Exposed hydrophobic side chains sat beside charged ones at this site, so a binder faced a chemical problem: how could it cover the greasy parts without stranding a charge or pressing like charges together? Our target was a dephospho-CoA kinase from the TACK group of archaea, and our binder was a nanobody.

Target sequence: MYENIVRYRYVALLGLPGSGKDVAADIISKELGFCQIRMSEVLSSYLSELGVVPTRESLREHGIRLRKEKGPQIIADLTYQRIIKEKAPGFVINGIRNIEEVDFFREKFGDDFISIAIYSPRKLRYLRLVQRNRSGFDRKDYRSFLRDDRVEVELFGLGNAIALADELIVNDGSIEDLKKSLLRILLI

Starting nanobody: QVQLVESGGGLVQAGASLRLSCAASGSLFGLGNSVLGWYRQAPGKQRELVAAIVLGTGRTNYADSVKGRFTISRDRAKNMVYLQMNSLKPEDTAVYYCNFMFRSYLLEENSWGQGTQVTVSS

In silico complex, binder last:
């Protein structure tokens, strides 16, 4: 009855690895025509402008260092600068690591901003990551997964961001279920 | 639970103006992502959206048939939503309903008023 009124133009997606947040971002981008901004790509562009060769290790190291030196919201600020230059009906912000980054976007966008946590049970997330990497280089045993999972929560502060999100979607079903849940929140 | 009461309907000549009011009770503006809307239903037709406003941002949406003639607005202090209807046409004749819609992942509130009749004679 109300499916054509966009409620928010700035959507932050939060989730632990394997939660389905990347699929959620793609759904929002496709269904609403939103521009997806990945904070790792923003960081990569920034480092390239400074002459740093962006590798997976250098992005992680420099991301940690920049947040320590310039504040936990520094990459969110760089992301904001990209957003204000882009023309799109709305934005999906992916790759958020902490609550300070969410707080930064809420301050900038006000009521036009929403944070959505995509939650999946821990064992399901593991199975998805193993299946995704069955022919890749980053195959993990379950113990290594549990260790990395704690690092995301304890070191980067992602657990606080997820716990304080505006909405929570449990992603333990089909892609169509996830789409329905997203559109229920984002459209009226 | 939000309760809505419409007023301001009546019989007018084509070309005239009317202002509809919707008085809301409850915790209306504590939910900034809520949508307040005006709908109408003419005899033998389906209920259709006329105008809507997102409470927190003030973004509006209008049916093509009323763009440039109708304006939706809100008064947060008085818990009021208005529909200013200018240059009325006989085709605007309908019962007009105020609607409040809040939807989240687990929660929904969808409240309607009783309706107010608008009749535009030629």
């Amino acid at each position: 009855m109300y499916e054509n009124i966009v409620r928010y133009r700035y959507v932050a997606l939060l989730g632990l690895p394997g939660s389905g947040k990347d699929v959620a971002a793609d759904i929002i981008s496709k269904e609403l025509g939103f521009c997806q901004i990945r904070m790792s790509e923003v960081l990569s562009s920034y480092l390239s402008e400074l002459g740093v060769v962006p590798t997976r290790e250098s992005l992680r190291e420099h991301g940690i260092r920049l947040r320590k030196e310039k504040g936990p919201q520094i990459i969110a600020d760089l992301t904001y600068q990209r957003i204000i230059k882009e023309k799109a009906p709305g934005f999906v912000i992916n790759g958020i690591r902490n609550i300070e980054e969410v707080d930064f976007f809420r301050e900038k966008f006000g009521d036009d901003f929403i944070s959505i946590a995509i939650y999946s049970p821990r064992k399901l997330r593991y199975l998805r990551l193993v299946q995704r990497n069955r022919s890749g280089f980053d195959r993990k045993d379950y113990r290594s997964f549990l260790r990395d999972d704690r690092v995301e929560v304890e070191l980067f502060g992602l657990g606080n961001a997820i716990a304080l999100a505006d909405e929570l979607i449990v992603n333990d079903g089909s892609i169509e279920d996830l789409k329905k849940s997203l559109l229920r929140i984002l459209l009226i | 639970q939000v309760q809505l009461v419409e007023s301001g309907g009546g019989l007018v000549q084509a070309g005239a103006s009317l202002r509809l009011s919707c008085a809301a009770s409850g915790s209306l503006f504590g939910l900034g992502n809520s949508v307040l809307g005006w709908y109408r239903q003419a005899p033998g037709k389906q209920r259709e959206l006329v105008a809507a406003i997102v409470l927190g941002t003030g973004r509006t949406n209008y049916a093509d048939s009323v763009k440039g003639r109708f304006t939706i607005s809100r008064d947060r202090a008085k818990n009021m939503v208005y529909l200013q209807m200018n240059s009325l046409k006989p085709e605007d004749t309908a019962v007009y309903y105020c609607n409040f819609m809040f939807r989240s992942y687990l929660l929904e509130e969808n409240s309607w008023g009783q309706g107010t009749q608008v009749t535009v004679s030629s």

Every structure and every change in binding came from computation, with nothing measured. Residues were numbered sequentially along each chain, without an antibody scheme. A script chose the mutations, always applying them to the best design so far, the parent sequence.

## Design 1

We began with R59T+S104V+Y105E+E108D. In CDR2, Arg59 formed a salt bridge with target Asp112 and hydrogen-bonded to the backbone of target Val6 and Arg7. In CDR3, Ser104 and Glu108 held target Arg184 by a backbone hydrogen bond and a salt bridge, while Tyr105 lay against target Leu168, Ile169, Ser181 and Ile185.

These substitutions reduced predicted affinity. No reliable complex emerged, so I could only suspect the shortened charged contacts or the carboxylate on a largely hydrophobic patch.

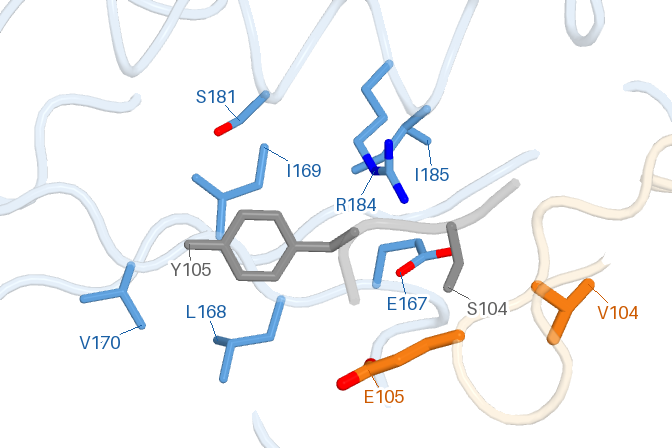
Y105E and S104V are overlaid on the earlier pose near target Leu168, Arg184 and Ile185, with old side chains gray, new ones orange and target residues blue. Here and below, any dashes link polar atoms that lie close in one sampled model; the text follows the consensus of the predictions, so the two can differ.

## Design 2

N99D changed a CDR3 asparagine that hydrogen-bonded to target Tyr2.

For predicted binding, N99D was harmful, and the binder's placement became uncertain. Aspartate keeps asparagine's shape but trades a hydrogen-bond donor for a charge, which may have been costly to shield from water here.

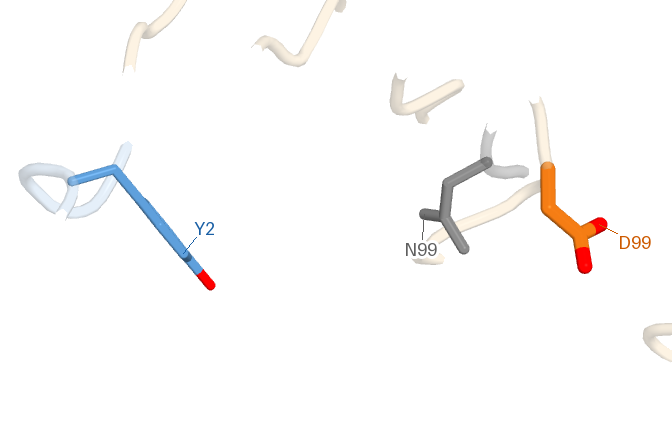
N99D is shown beside target Tyr2.

## Design 3

Next came R59K+N99H+R103S+L107I. Arg59 and Asn99 made the contacts we just saw. In CDR3, Arg103 rested against target Arg184 despite their like charges and bonded through its backbone to target Arg7; Leu107 only grazed target Arg184.

The variant's predicted affinity decreased, with no dependable binding mode. Lysine kept the charge at position 59 but perhaps could not reproduce arginine's hydrogen bonds, although any of the four mutations could have been responsible.

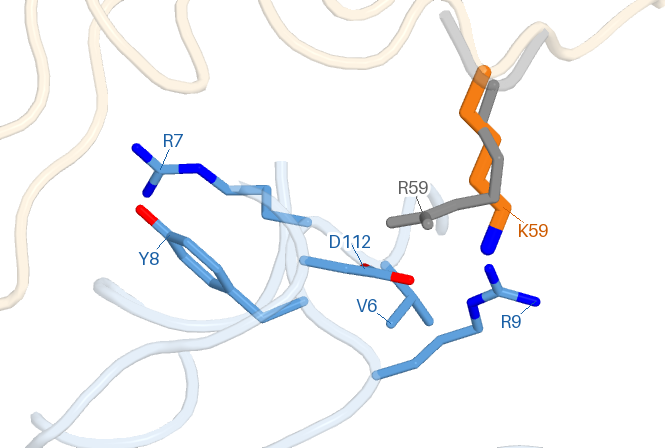
R59K is overlaid on the earlier pose near target Val6, Arg7, Arg9 and Asp112.

## Design 4

In G30T+N61R+M101R, CDR1's Gly30 had no lasting contact, CDR2's Asn61 leaned on target Ile5, and CDR3's Met101 touched target Tyr2 and Ile188.

Binding was expected to decrease relative to the parent sequence. The model offered no trustworthy arrangement, and I could not separate the two added charges from the loss of a flexible glycine.

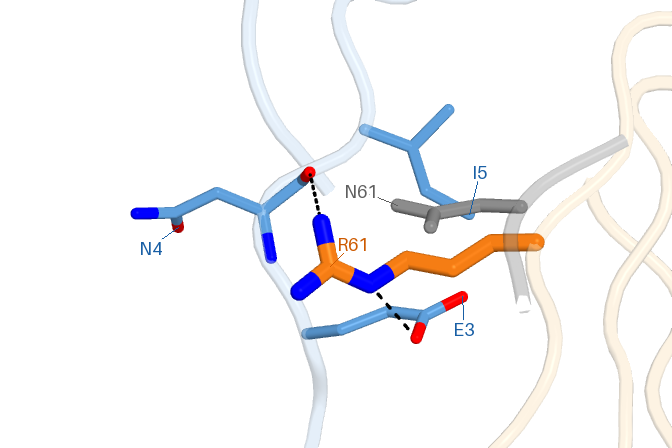
N61R is shown with target Glu3, Asn4 and Ile5.

## Design 5

Y105K changed only the tyrosine on the patch around target Leu168 and Ile185, whose side chain also hydrogen-bonded to the backbone of target Val170.

Relative to the parent sequence, Y105K made a poorer predicted binder, without a well-defined pose. Both charges had now appeared here in losing designs, suggesting that this patch repaid too little of the cost of taking a charged group out of water. The starting nanobody remained the parent sequence.

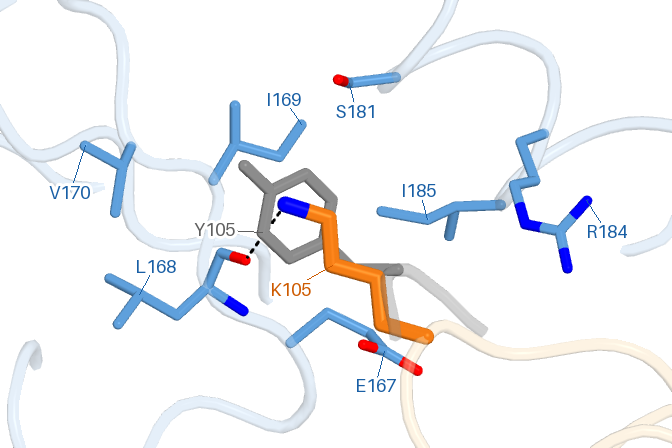
Y105K is shown near target Leu168, Ile169, Val170 and Ile185.

## Design 6

G32S+V35T+L55I+L106R involved all three loops. Val35 in CDR1 contacted target Ile5 and Ile188, and Leu106 in CDR3 brushed target Arg184. Gly32 and Leu55 had no persistent partners.

With these in place, the binder was predicted to outperform the parent sequence, and replaced it. Ser32 now met target Asp111, Thr35 lightly touched target Arg7 and Ile188, and Ile55 and Arg106 contributed little direct contact.

The pose also shifted. Binder Val54 reached target Ile188 as Met101 left it, and binder Arg76 formed a salt bridge with target Asp111, though Arg103 lost its backbone bond to target Arg7. This reseating plausibly explained the gain, but no single mutation could be credited.

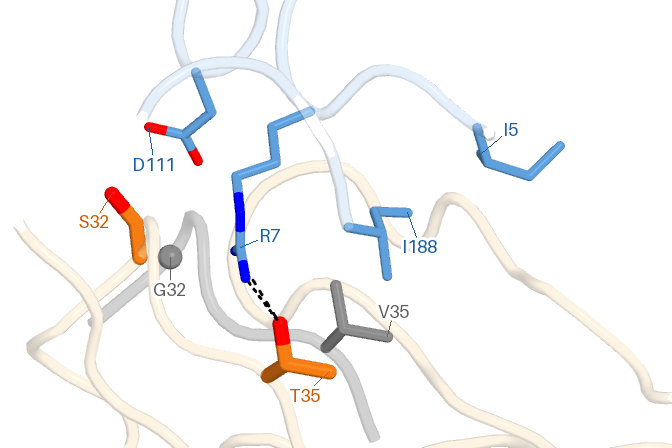
V35T and G32S are shown with target Ile5, Arg7, Asp111 and Ile188.

## Design 7

Then came N33L+T60E+Y105E. Asn33 in CDR1 touched target Tyr8 and made a backbone hydrogen bond to target Arg7. Thr60 in CDR2 skimmed target Ile5, and Tyr105 still covered its patch.

These substitutions sharply reduced predicted affinity, leaving no credible complex. Glu105 fitted my suspicion about charge on that patch, but it was not tested alone.

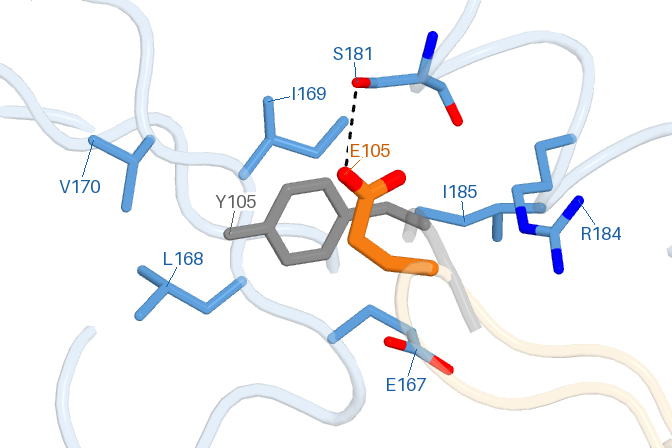
Y105E is shown near target Leu168, Ile169, Arg184 and Ile185.

## Design 8

N33D+R59Q+M101T+Y105G revisited Asn33 beside target Tyr8, Arg59 paired with target Asp112, and Tyr105 against target Ile185 and its neighbors. Met101 by now only grazed target Arg7.

For predicted binding, the combination was very harmful, and no pose could be trusted. Glutamine could not form the salt bridge and glycine offered no side chain to cover the patch; either might have mattered.

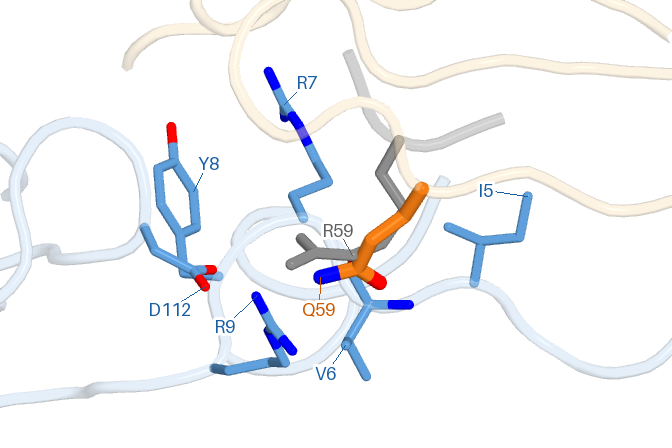
R59Q is shown with target Ile5, Val6, Arg7, Arg9 and Asp112.

## Design 9

T57E replaced a CDR2 threonine that sat against target Asp111 and Asp112.

The variant's predicted affinity fell steeply. Without a reliable structure I could only infer the cause, but a carboxylate beside two aspartates made repulsion the natural explanation.

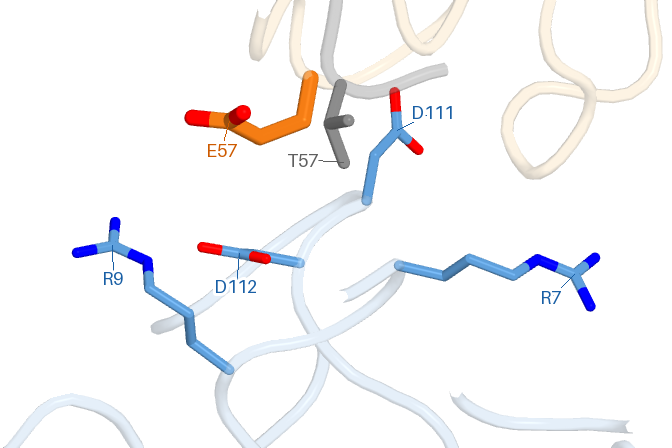
T57E is shown with target Arg7, Arg9, Asp111 and Asp112.

## Design 10

N61R returned, now alone, at the asparagine that leaned on target Ile5.

Binding was expected to increase, and this became the parent sequence. Arg61 kept the contact with target Ile5, reached target Ile188 and hydrogen-bonded to its backbone. Arginine probably suited this spot because its long hydrocarbon stem could cover isoleucines while its tip found a polar partner. The gain came even though binder Arg59 lost its hold on target Ile5 and the backbone of target Val6 and Arg7.

The same mutation had lost in Design 4, with other companions and another parent sequence. A losing combination had told us little about its individual members.

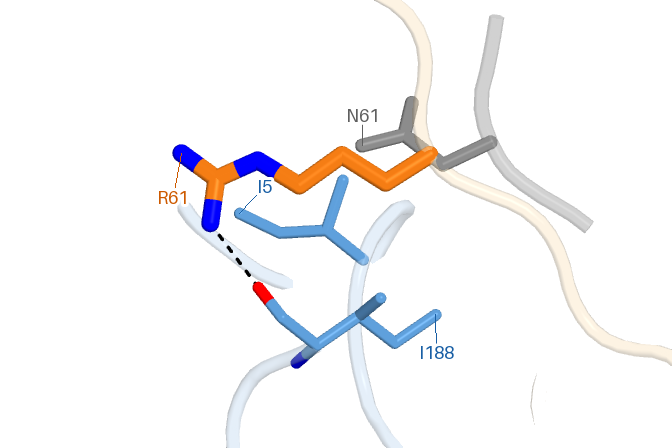
N61R is shown with target Ile5 and Ile188.

## Design 11

In N33P+V54L+R59F, Asn33 had been hydrogen-bonding to target Arg7 and Tyr8, and Val54 in CDR2 nestled against target Arg7 and Ile188. Arg59 touched target Val6 and Arg9 and paired with target Asp112.

Relative to the parent sequence, this was a far poorer predicted binder, with no convincing placement. Proline might have distorted the backbone, leucine might have crowded the interface, and phenylalanine had no polar group to offer the aspartate.

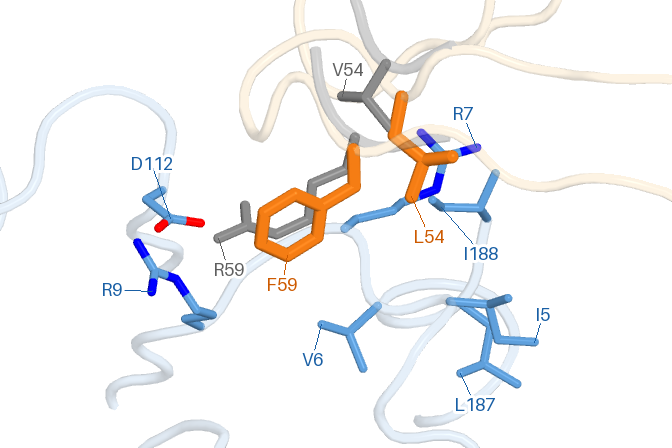
R59F and V54L are overlaid on the earlier pose near target Arg7, Arg9, Asp112 and Ile188.

## Design 12

M101R isolated another mutation from Design 4, at the methionine that lightly touched target Arg7.

With M101R in place, the binder was predicted to underperform the parent sequence. Arg101 sat close to target Arg7, and repulsion probably outweighed the gains elsewhere, which included a hydrogen bond from binder Thr35 to that same arginine.

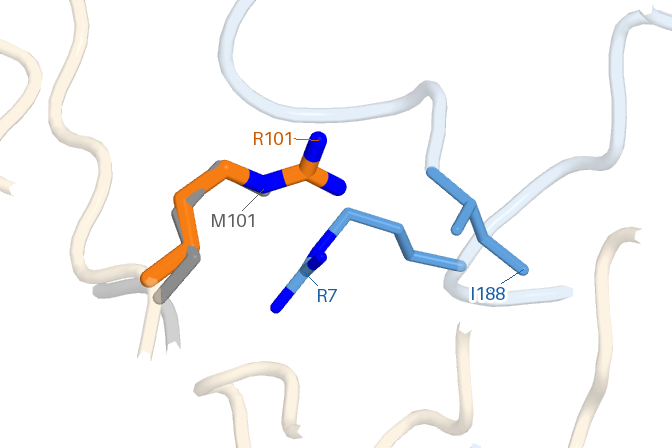
M101R is shown with target Arg7 and Ile188.

## Design 13

Next was S32Y+T35S+R59N. Ser32 hydrogen-bonded to target Asp111, Thr35 brushed target Arg7 and Ile188, and Arg59 held its salt bridge to target Asp112.

These substitutions greatly reduced predicted affinity. In a shifted pose, Tyr32 only skimmed target Arg7 and Glu167, Ser35 touched target Ile188, and Asn59 bonded to the backbone of target Val6. Those side-chain bonds to the aspartates were gone, and binder Val54 and Arg61 both released target Ile188. The new contacts apparently could not compensate.

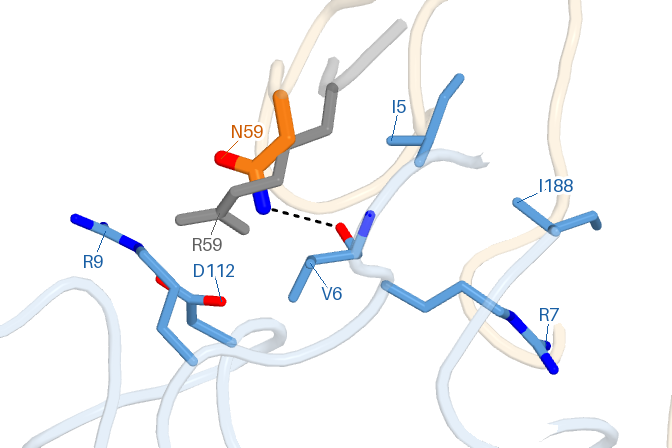
R59N is shown with target Val6, Arg7, Arg9 and Asp112.

## Design 14

N33M changed only the asparagine that lay against target Tyr8, hydrogen-bonded to it, and bonded through its backbone to target Arg7.

For predicted binding, N33M was harmful. Met33 preserved the backbone bond but lost target Tyr8, suggesting that the asparagine side chain had been useful in this setting.

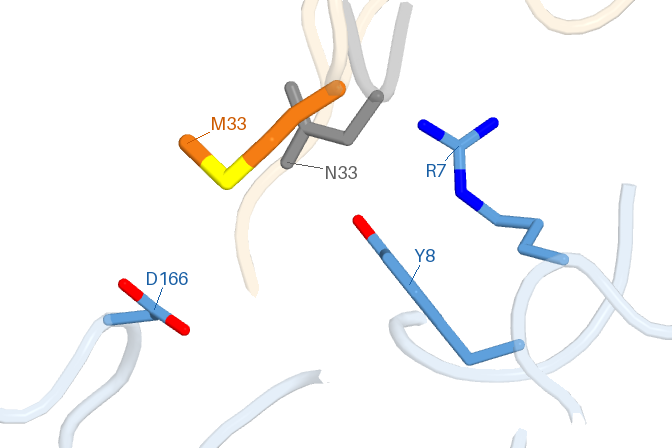
N33M is shown with target Arg7, Tyr8 and Asp166.

## Design 15

N33I+R59Y+Y105V changed three familiar residues: Asn33 at target Arg7 and Tyr8, Arg59 between target Arg9 and Asp112, and Tyr105 across target Leu168, Ile169, Ser181 and Ile185.

The variant's predicted affinity increased, and all three mutations were kept. Tyr59 lay against target Arg7, Arg9 and Asp112 and hydrogen-bonded to the latter two. Ile33 kept only the backbone bond to target Arg7, while Val105 touched target Ile185 and retained the backbone bond to target Arg184. Binder Thr35 gained a hydrogen bond to target Arg7, and binder Arg103 one to the backbone of target Arg184.

Tyrosine plausibly removed the like charge beside target Arg9 while offering a hydroxyl that phenylalanine lacked. Still, no variant isolated it, and the contacts did not explain why losses at positions 33 and 105 were tolerated.

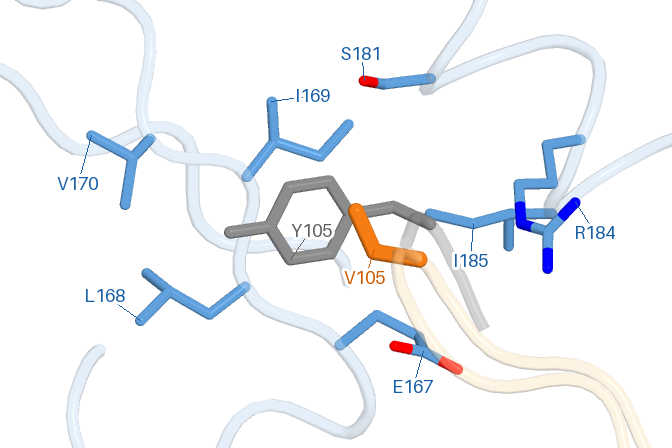
Y105V is shown near target Leu168, Ile169, Arg184 and Ile185.

## What this target asked of a binder

Design 15 was the best overall, predicted to bind far better than the start, with a confidently modelled interface. It carried G32S+N33I+V35T+L55I+R59Y+N61R+Y105V+L106R.

Final nanobody: QVQLVESGGGLVQAGASLRLSCAASGSLFGLSISTLGWYRQAPGKQRELVAAIVIGTGYTRYADSVKGRFTISRDRAKNMVYLQMNSLKPEDTAVYYCNFMFRSVRLEENSWGQGTQVTVSS

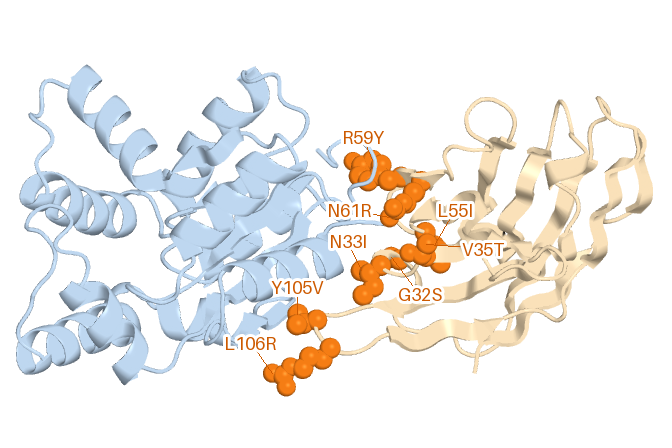
The final complex is shown with the target pale blue, the binder pale orange and the side chains that differ from the start as orange spheres.

The predictions favored a CDR2 that matched the site's mixed chemistry: Val54 and the long Arg61 over target Ile188, small neutral Thr57 beside target Asp111, and Tyr59 bridging target Arg9 and Asp112. Of these, only Arg61 was shown to help as a lone mutation. CDR1 held target Arg7 through Thr35 and the backbone at position 33. CDR3 held target Arg184 through Glu108 and the backbone at positions 104 and 105, with an uncharged, hydrophobic side chain at 105 against target Ile185.

They disfavored an acid at binder position 57 or 99, arginine at 101, methionine in place of Asn33, and charge at 105. Above all, they favored covering the target's isoleucines while keeping added charges away from their like.